Changes to a nanobody against an Arachnia peptidoglycan binding domain

The target is a peptidoglycan binding domain from Arachnia.

Target sequence: MTIERPGISRRSLLTTTAVGVPAMGLLGAANLFGAATANAVPPVTIDGYWGPQTTTAFQWLFGTVQDGVVSSQLASQSAPNTGLAGGWEWVADANAEGSAVIRAIQENLRIPVDGLIGPTTINAIQAHESQPQTGVLKAGSQTIKIVQQMLSYGRF

Starting nanobody (VHH), numbered sequentially along the chain: QLQLVESGGGLVQPGGSLRLSCAASGFTVGVNRMAWVRQPHGKGLEYIATIFNRIGTTWYSDSVKGRFTISRDNAKNTLYLQMNSLKPEDTAMYYCAKTEYIDGSSKLQYYKGQGTQVTVSS

Predicted starting complex, target first:
Amino acid sequence: MTIERPGISRRSLLTTTAVGVPAMGLLGAANLFGAATANAVPPVTIDGYWGPQTTTAFQWLFGTVQDGVVSSQLASQSAPNTGLAGGWEWVADANAEGSAVIRAIQENLRIPVDGLIGPTTINAIQAHESQPQTGVLKAGSQTIKIVQQMLSYGRF
Amino acid sequence: QLQLVESGGGLVQPGGSLRLSCAASGFTVGVNRMAWVRQPHGKGLEYIATIFNRIGTTWYSDSVKGRFTISRDNAKNTLYLQMNSLKPEDTAMYYCAKTEYIDGSSKLQYYKGQGTQVTVSS
């Protein structure tokens, strides 16, 4: 009997091998426990604050590492964007490398792919959601609320 | 482990059509960013079509837009490329790829199969 990891509400890890039994397709899905079978949209609170839940839903949708973290972002973008909540890693602007989830968003929006949240990306997100293009995401943002609602349906 | 097997290539006349298939194992096509990439002889890799992760939206390069269609059958774990109105310039090795963005890298990472040759010639 194997105890499932604390804090995980997913099904238990299934391990099976019968030597000489060809169950490749079924074993593939089972052996990739959790990674390929998390079909339910992660929970998203519609509150106008882009925090770890919103990031995790984006990561789920775009298939990047689901850790709720937007890594290596320009510290100069923190103060103007009061709607960007927990899970944002702000680094000195000269050291910012960008994050995979932002790169995936940018590619989907067909804008330059640098992995960095900023006015160009924010304008594109705002345009995508038919919102005024202000280039900033303020606390309680209607743009963020719309994004969160779309993410809760497994869309963007 | 992770495996991508392309098929459906061949010799075809200009204006013809081909449908490429990519059978995937060791991962789920429907939740990954999947692409078709081609390499003309003596040239670099060109990304020509992408189907995004769970969102399922698509992207095409200008060189193939309107002529090629990427699709997937998630029940069969298979990616497809329908190629219409083929031109001699489409002659290349065609690869199916699982692609991803990874933190700590500015480059799109990929895993590709062995490829299938498409030759468009009279």

Every structure and effect described here is computed from a prediction of the complex, not measured.

1. The binder change N53K is predicted to weaken affinity greatly, so the starting design remains the parent, the best design so far. The binder's N53 rests against target F62 and hydrogen-bonds to its backbone. With lysine, the nanobody cannot be placed reliably, perhaps because a long, charged side chain fits poorly beside this aromatic residue.

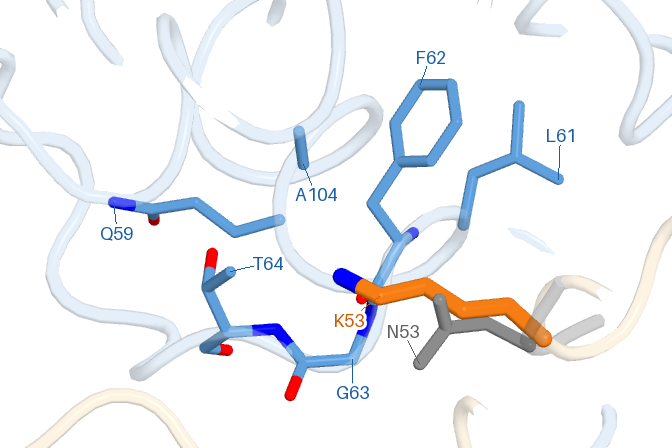
N53K is overlaid on the parent's pose near target L61, F62 and G63, with the old side chain gray, the new one orange and target residues blue. The close-ups each come from a single predicted structure, whose polar contacts are dashed; a bond that most other predictions lack is treated as absent in the text.

2. If D103L were made, binding would probably be severely compromised. The binder's D103 hydrogen-bonds to target S71 and the backbone of target A100, despite lying near the negative charge of target D67. Leucine removes that repulsion but gives no dependable pose, suggesting that the hydrogen bonds outweigh it. Aspartate stays.

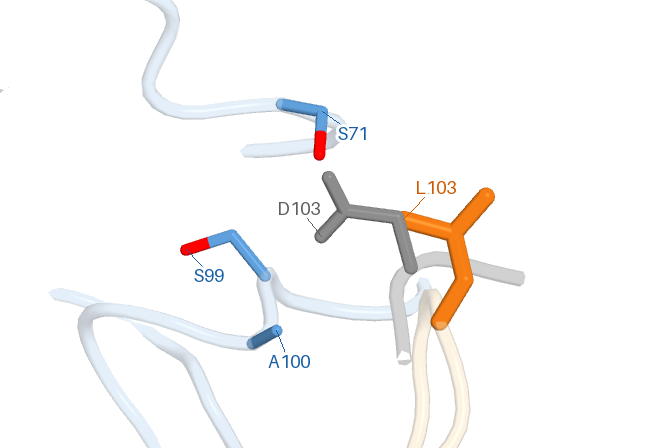
D103L is overlaid on the parent's pose beside target S71, S99 and A100.

3. Relative to the parent, Y101A probably binds far worse. The binder's Y101 lies against target A100, R103, A104, E107 and V113, a mostly helical patch, and hydrogen-bonds to that glutamate. Alanine likely covers too little of this surface, and the variant's placement is uncertain. Tyrosine is kept.

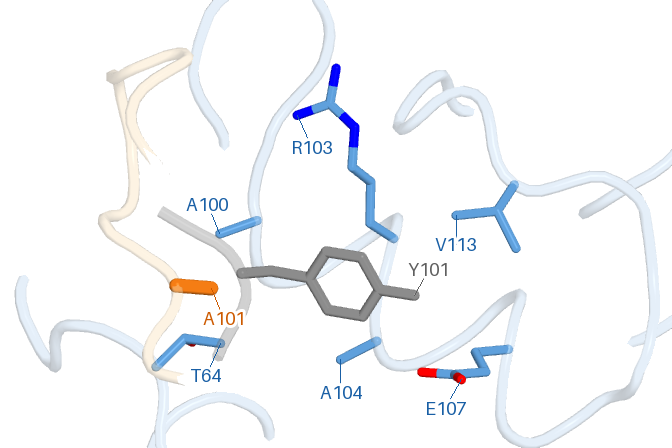
Y101A is overlaid on the parent's pose among target A100, R103, A104, E107 and V113.

4. Set against the parent, the F52Y variant has about the same predicted binding and is not carried forward. The binder's F52 touches target E107 and N108. In a shifted pose, tyrosine adds a hydrogen bond to E107 and still leans on it, but leaves N108. The gain and loss may cancel.

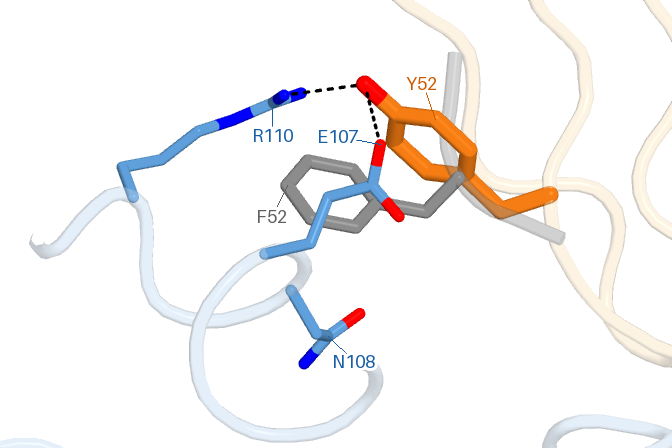
F52Y is shown with target E107, N108 and R110.

5. In predicted binding, the F52L variant is improved, and it becomes the parent. The pose shifts, and leucine keeps the contact with target E107 while giving up target N108. These contacts alone do not explain the gain, though a smaller nonpolar side chain may settle more easily against the helix.

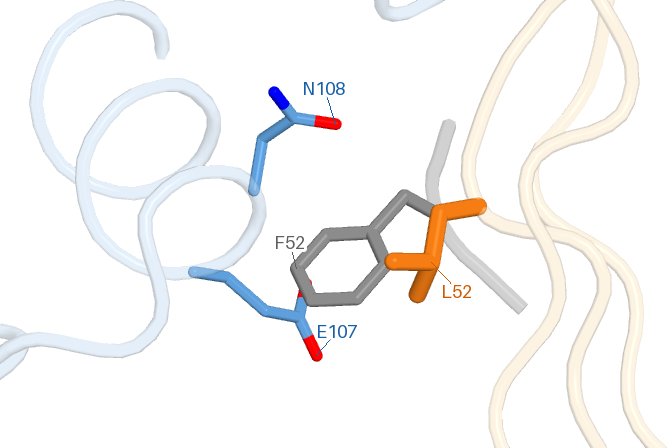
F52L is shown beside target E107 and N108.

6. With S106G, computed binding comes out much weaker than for the parent, so serine stays. The binder's S106 only grazes target P6, I8 and R103, yet the glycine variant has no reliable pose. Such light contacts do not account for the loss; extra flexibility in the binder's loop is one possibility.

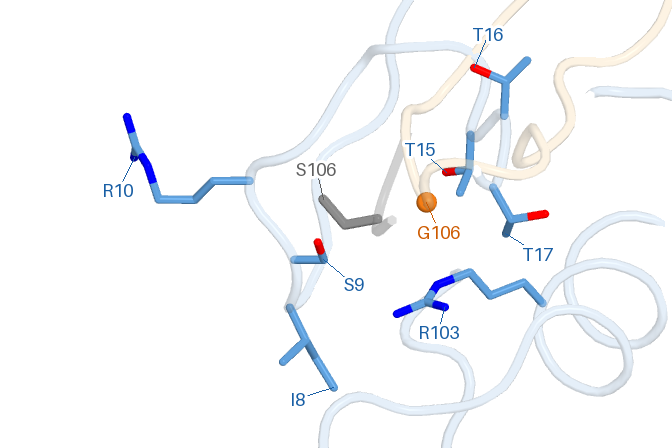
S106G is overlaid on the parent's pose near target I8, R10 and R103.

7. Together, D103A and S106N are predicted to weaken affinity sharply, and the pair is set aside. Alanine cannot make aspartate's hydrogen bonds to target S71 and A100, while asparagine replaces a serine that hardly meets the target. The resulting pose is uncertain. The loss resembles that with D103L, but this variant does not separate the two changes.

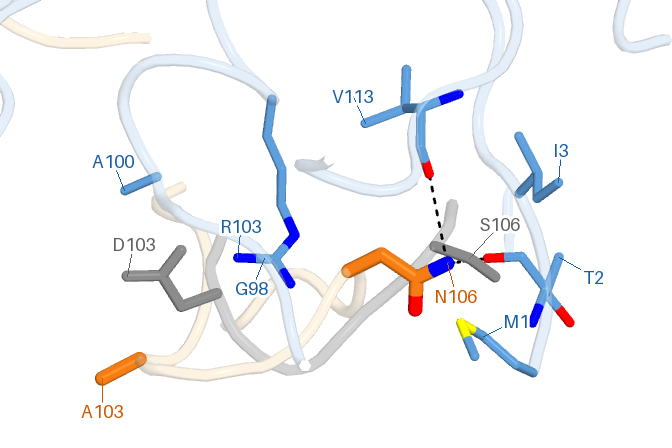
D103A and S106N are shown with target G98, A100, R103 and V113.

8. If Y101T were made, binding would probably be badly impaired, so the parent stands. Threonine retains a hydroxyl but is presumably too short to reach target E107 while covering target A100, R103, A104 and V113 as tyrosine does. No trustworthy pose emerges.

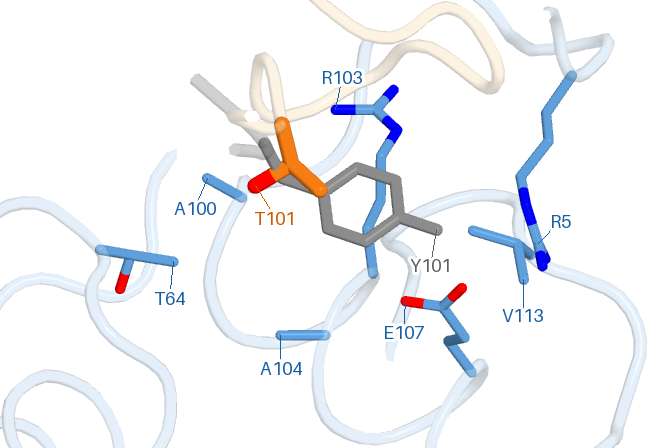
Y101T is overlaid on the parent's pose near target A100, R103, A104 and E107.

9. Compared with the parent, L52E probably binds far worse, and leucine is retained. The binder's L52 sits against target E107, so glutamate would bring two negative charges together. Repulsion is a plausible cause, since all three uncharged residues tried here fare better, but the variant's pose is too uncertain to confirm it.

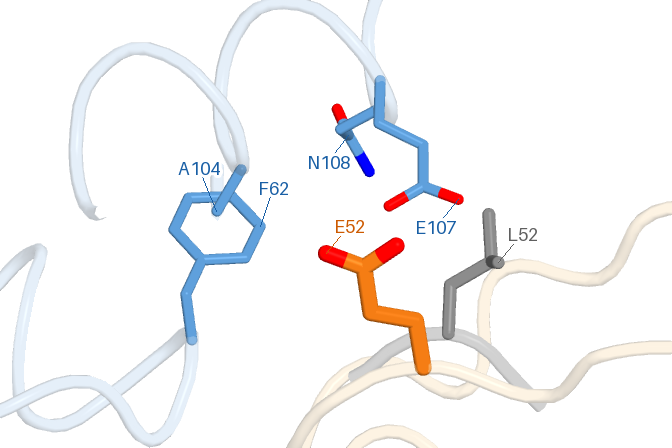
L52E is shown with target F62, A104, E107 and N108.

10. When the variant with Y101Q and S106W is set against the parent, its predicted binding is far inferior, and it is dropped. It removes the ring spanning the target helix from A100 to E107 and puts a bulky tryptophan where serine only brushes the target. With no dependable pose, neither change can be assigned the loss.

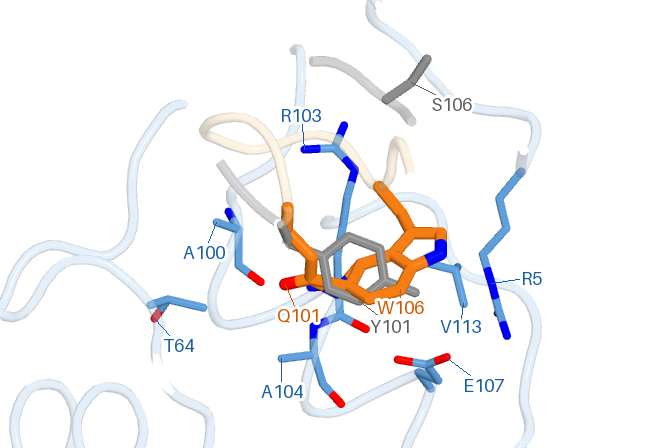
Y101Q and S106W are overlaid on the parent's pose near target R103, E107 and V113.

11. In modelled binding, the variant with R54T and I55L is greatly impaired, so the parent is kept. The binder's R54 lies along target W60 and L61 and hydrogen-bonds to the backbone of each, while its I55 meets target R155 in this parent. The variant cannot be placed with confidence. Threonine may lack arginine's reach, although leucine's different branching could also contribute.

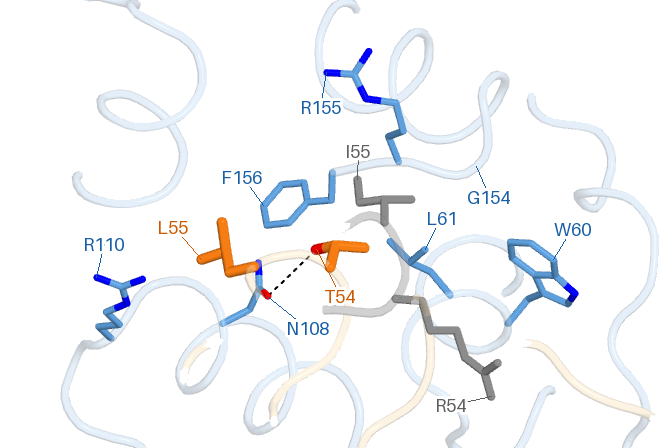
R54T and I55L are shown with target W60, L61 and R155.

12. With I102T and S106N, predicted binding comes out stronger, and both join F52L in the new parent. The old residues make only glancing contacts. In the shifted pose, the backbone of binder T102 hydrogen-bonds to target R103. Binder N106 rests on target R103 and D114 and hydrogen-bonds to R103 and the backbone of target V113. Binder D103 also moves away from the like charge of target D67. Asparagine's amide, which can both donate and accept hydrogen bonds, seems suited to this polar patch, but the gain belongs to the pair.

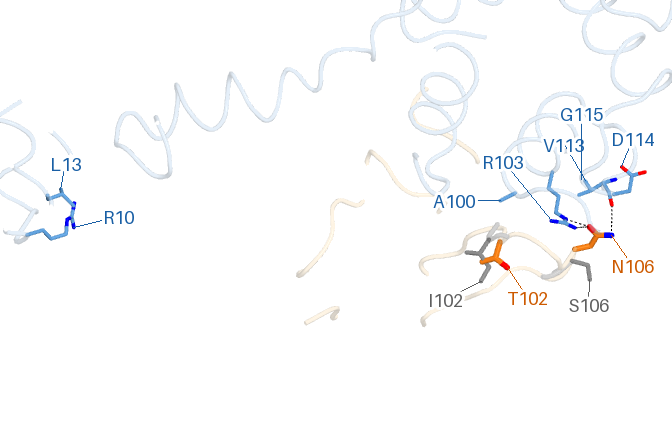
I102T and S106N are shown with target A100, R103, V113 and D114.

13. On its own, Y101Q is predicted to weaken affinity and is not kept. Glutamine preserves the hydrogen bond to target E107 and the packing against target A100 and R103, but no longer covers target A104 or V113. As the pose shifts, binder L52 loses a contact with target N108, and binder N106 with target D114. The hydrogen bond apparently cannot replace the ring's breadth.

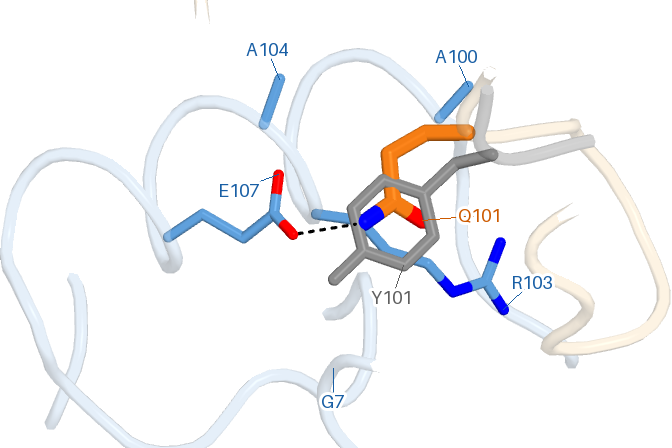
Y101Q is shown near target A100, R103 and E107, with the parent overlaid on the variant's pose.

14. If N106Y were made, binding would probably be compromised, so asparagine stays. In a shifted pose, tyrosine still touches target D114 but loses the hydrogen bonds to target R103 and V113, along with the packing against R103. A compact polar group seems to serve this spot better than a large ring.

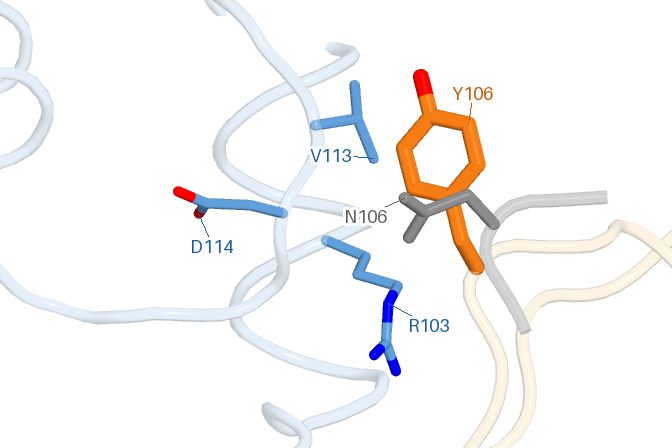
N106Y is shown near target R103, V113 and D114, with the parent overlaid on the variant's pose.

15. Relative to the parent, N53G probably binds far better, and it is carried forward. Before the change, binder N53 touches target F62 and hydrogen-bonds to target N108. Glycine merely skims target L61 and F62, but the pose shifts and its neighbours gain. Binder L52 reaches target F62, binder I55 forms a backbone-to-backbone hydrogen bond with target L61, and binder T57 settles against target N108, although binder N106 leaves target D114. Removing the side chain likely lets the loop fit more closely, which would also explain the trouble with lysine.

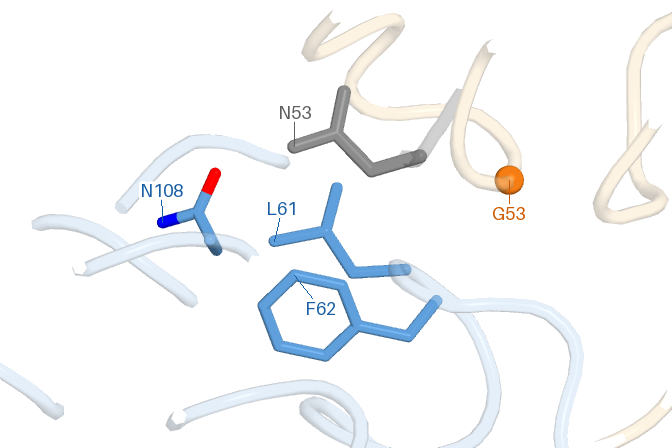
N53G is shown with target L61, F62 and N108.

16. Set against the parent, the variant with G53P and I55P has far inferior predicted binding and is discarded. Both prolines touch target F62, and binder P55 also meets target L61. However, the pose shifts, the backbone hydrogen bond from position 55 to target L61 disappears, and binder L52 loses target F62. Proline lacks a backbone NH and restricts loop shape, either of which may matter, but the two changes are not tested separately.

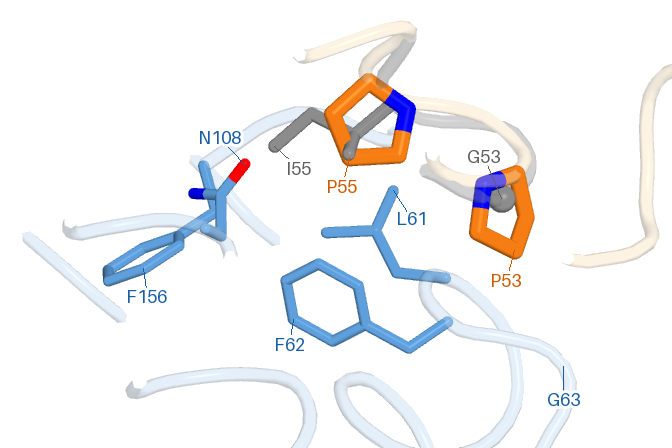
G53P and I55P are shown with target L61, F62 and N108.

The best design overall carries F52L, N53G, I102T and S106N. It has a confidently modelled interface and is predicted to bind far better than the start.

Final sequence: QLQLVESGGGLVQPGGSLRLSCAASGFTVGVNRMAWVRQPHGKGLEYIATILGRIGTTWYSDSVKGRFTISRDNAKNTLYLQMNSLKPEDTAMYYCAKTEYTDGSNKLQYYKGQGTQVTVSS

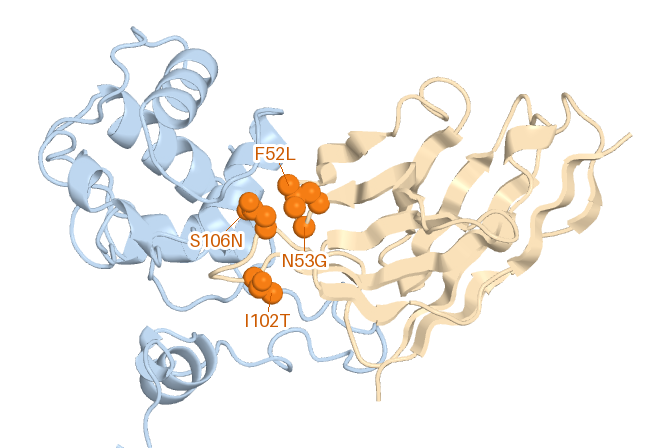
The final complex shows the target in pale blue and the binder in pale orange, with side chains that differ from the start as orange spheres.

The predictions favor a binder that engages two neighbouring target surfaces. On the target helix from A100 to N108, they favor a broad aromatic side chain with a hydrogen-bonding tip at binder position 101, where tyrosine outperforms every replacement tried. Target E107 also takes a salt bridge from binder R33 and a hydrogen bond from binder T50, though neither position is varied. Aspartate is preferred at binder position 103, where it bonds to target S71 and A100 even though target D67 is again close in the final pose. Binder T102 and N106, favored as a pair, add hydrogen bonds to target R103.

At target W60, L61 and F62, the predictions favor a close-fitting binder loop: a medium-sized nonpolar leucine at 52, glycine at 53, and R54 and I55 retained for packing and backbone hydrogen bonds. They disfavor a negative charge at binder position 52, lysine at 53, paired prolines at 53 and 55, smaller side chains at 101, a nonpolar residue at 103, and glycine or a bulky ring at 106.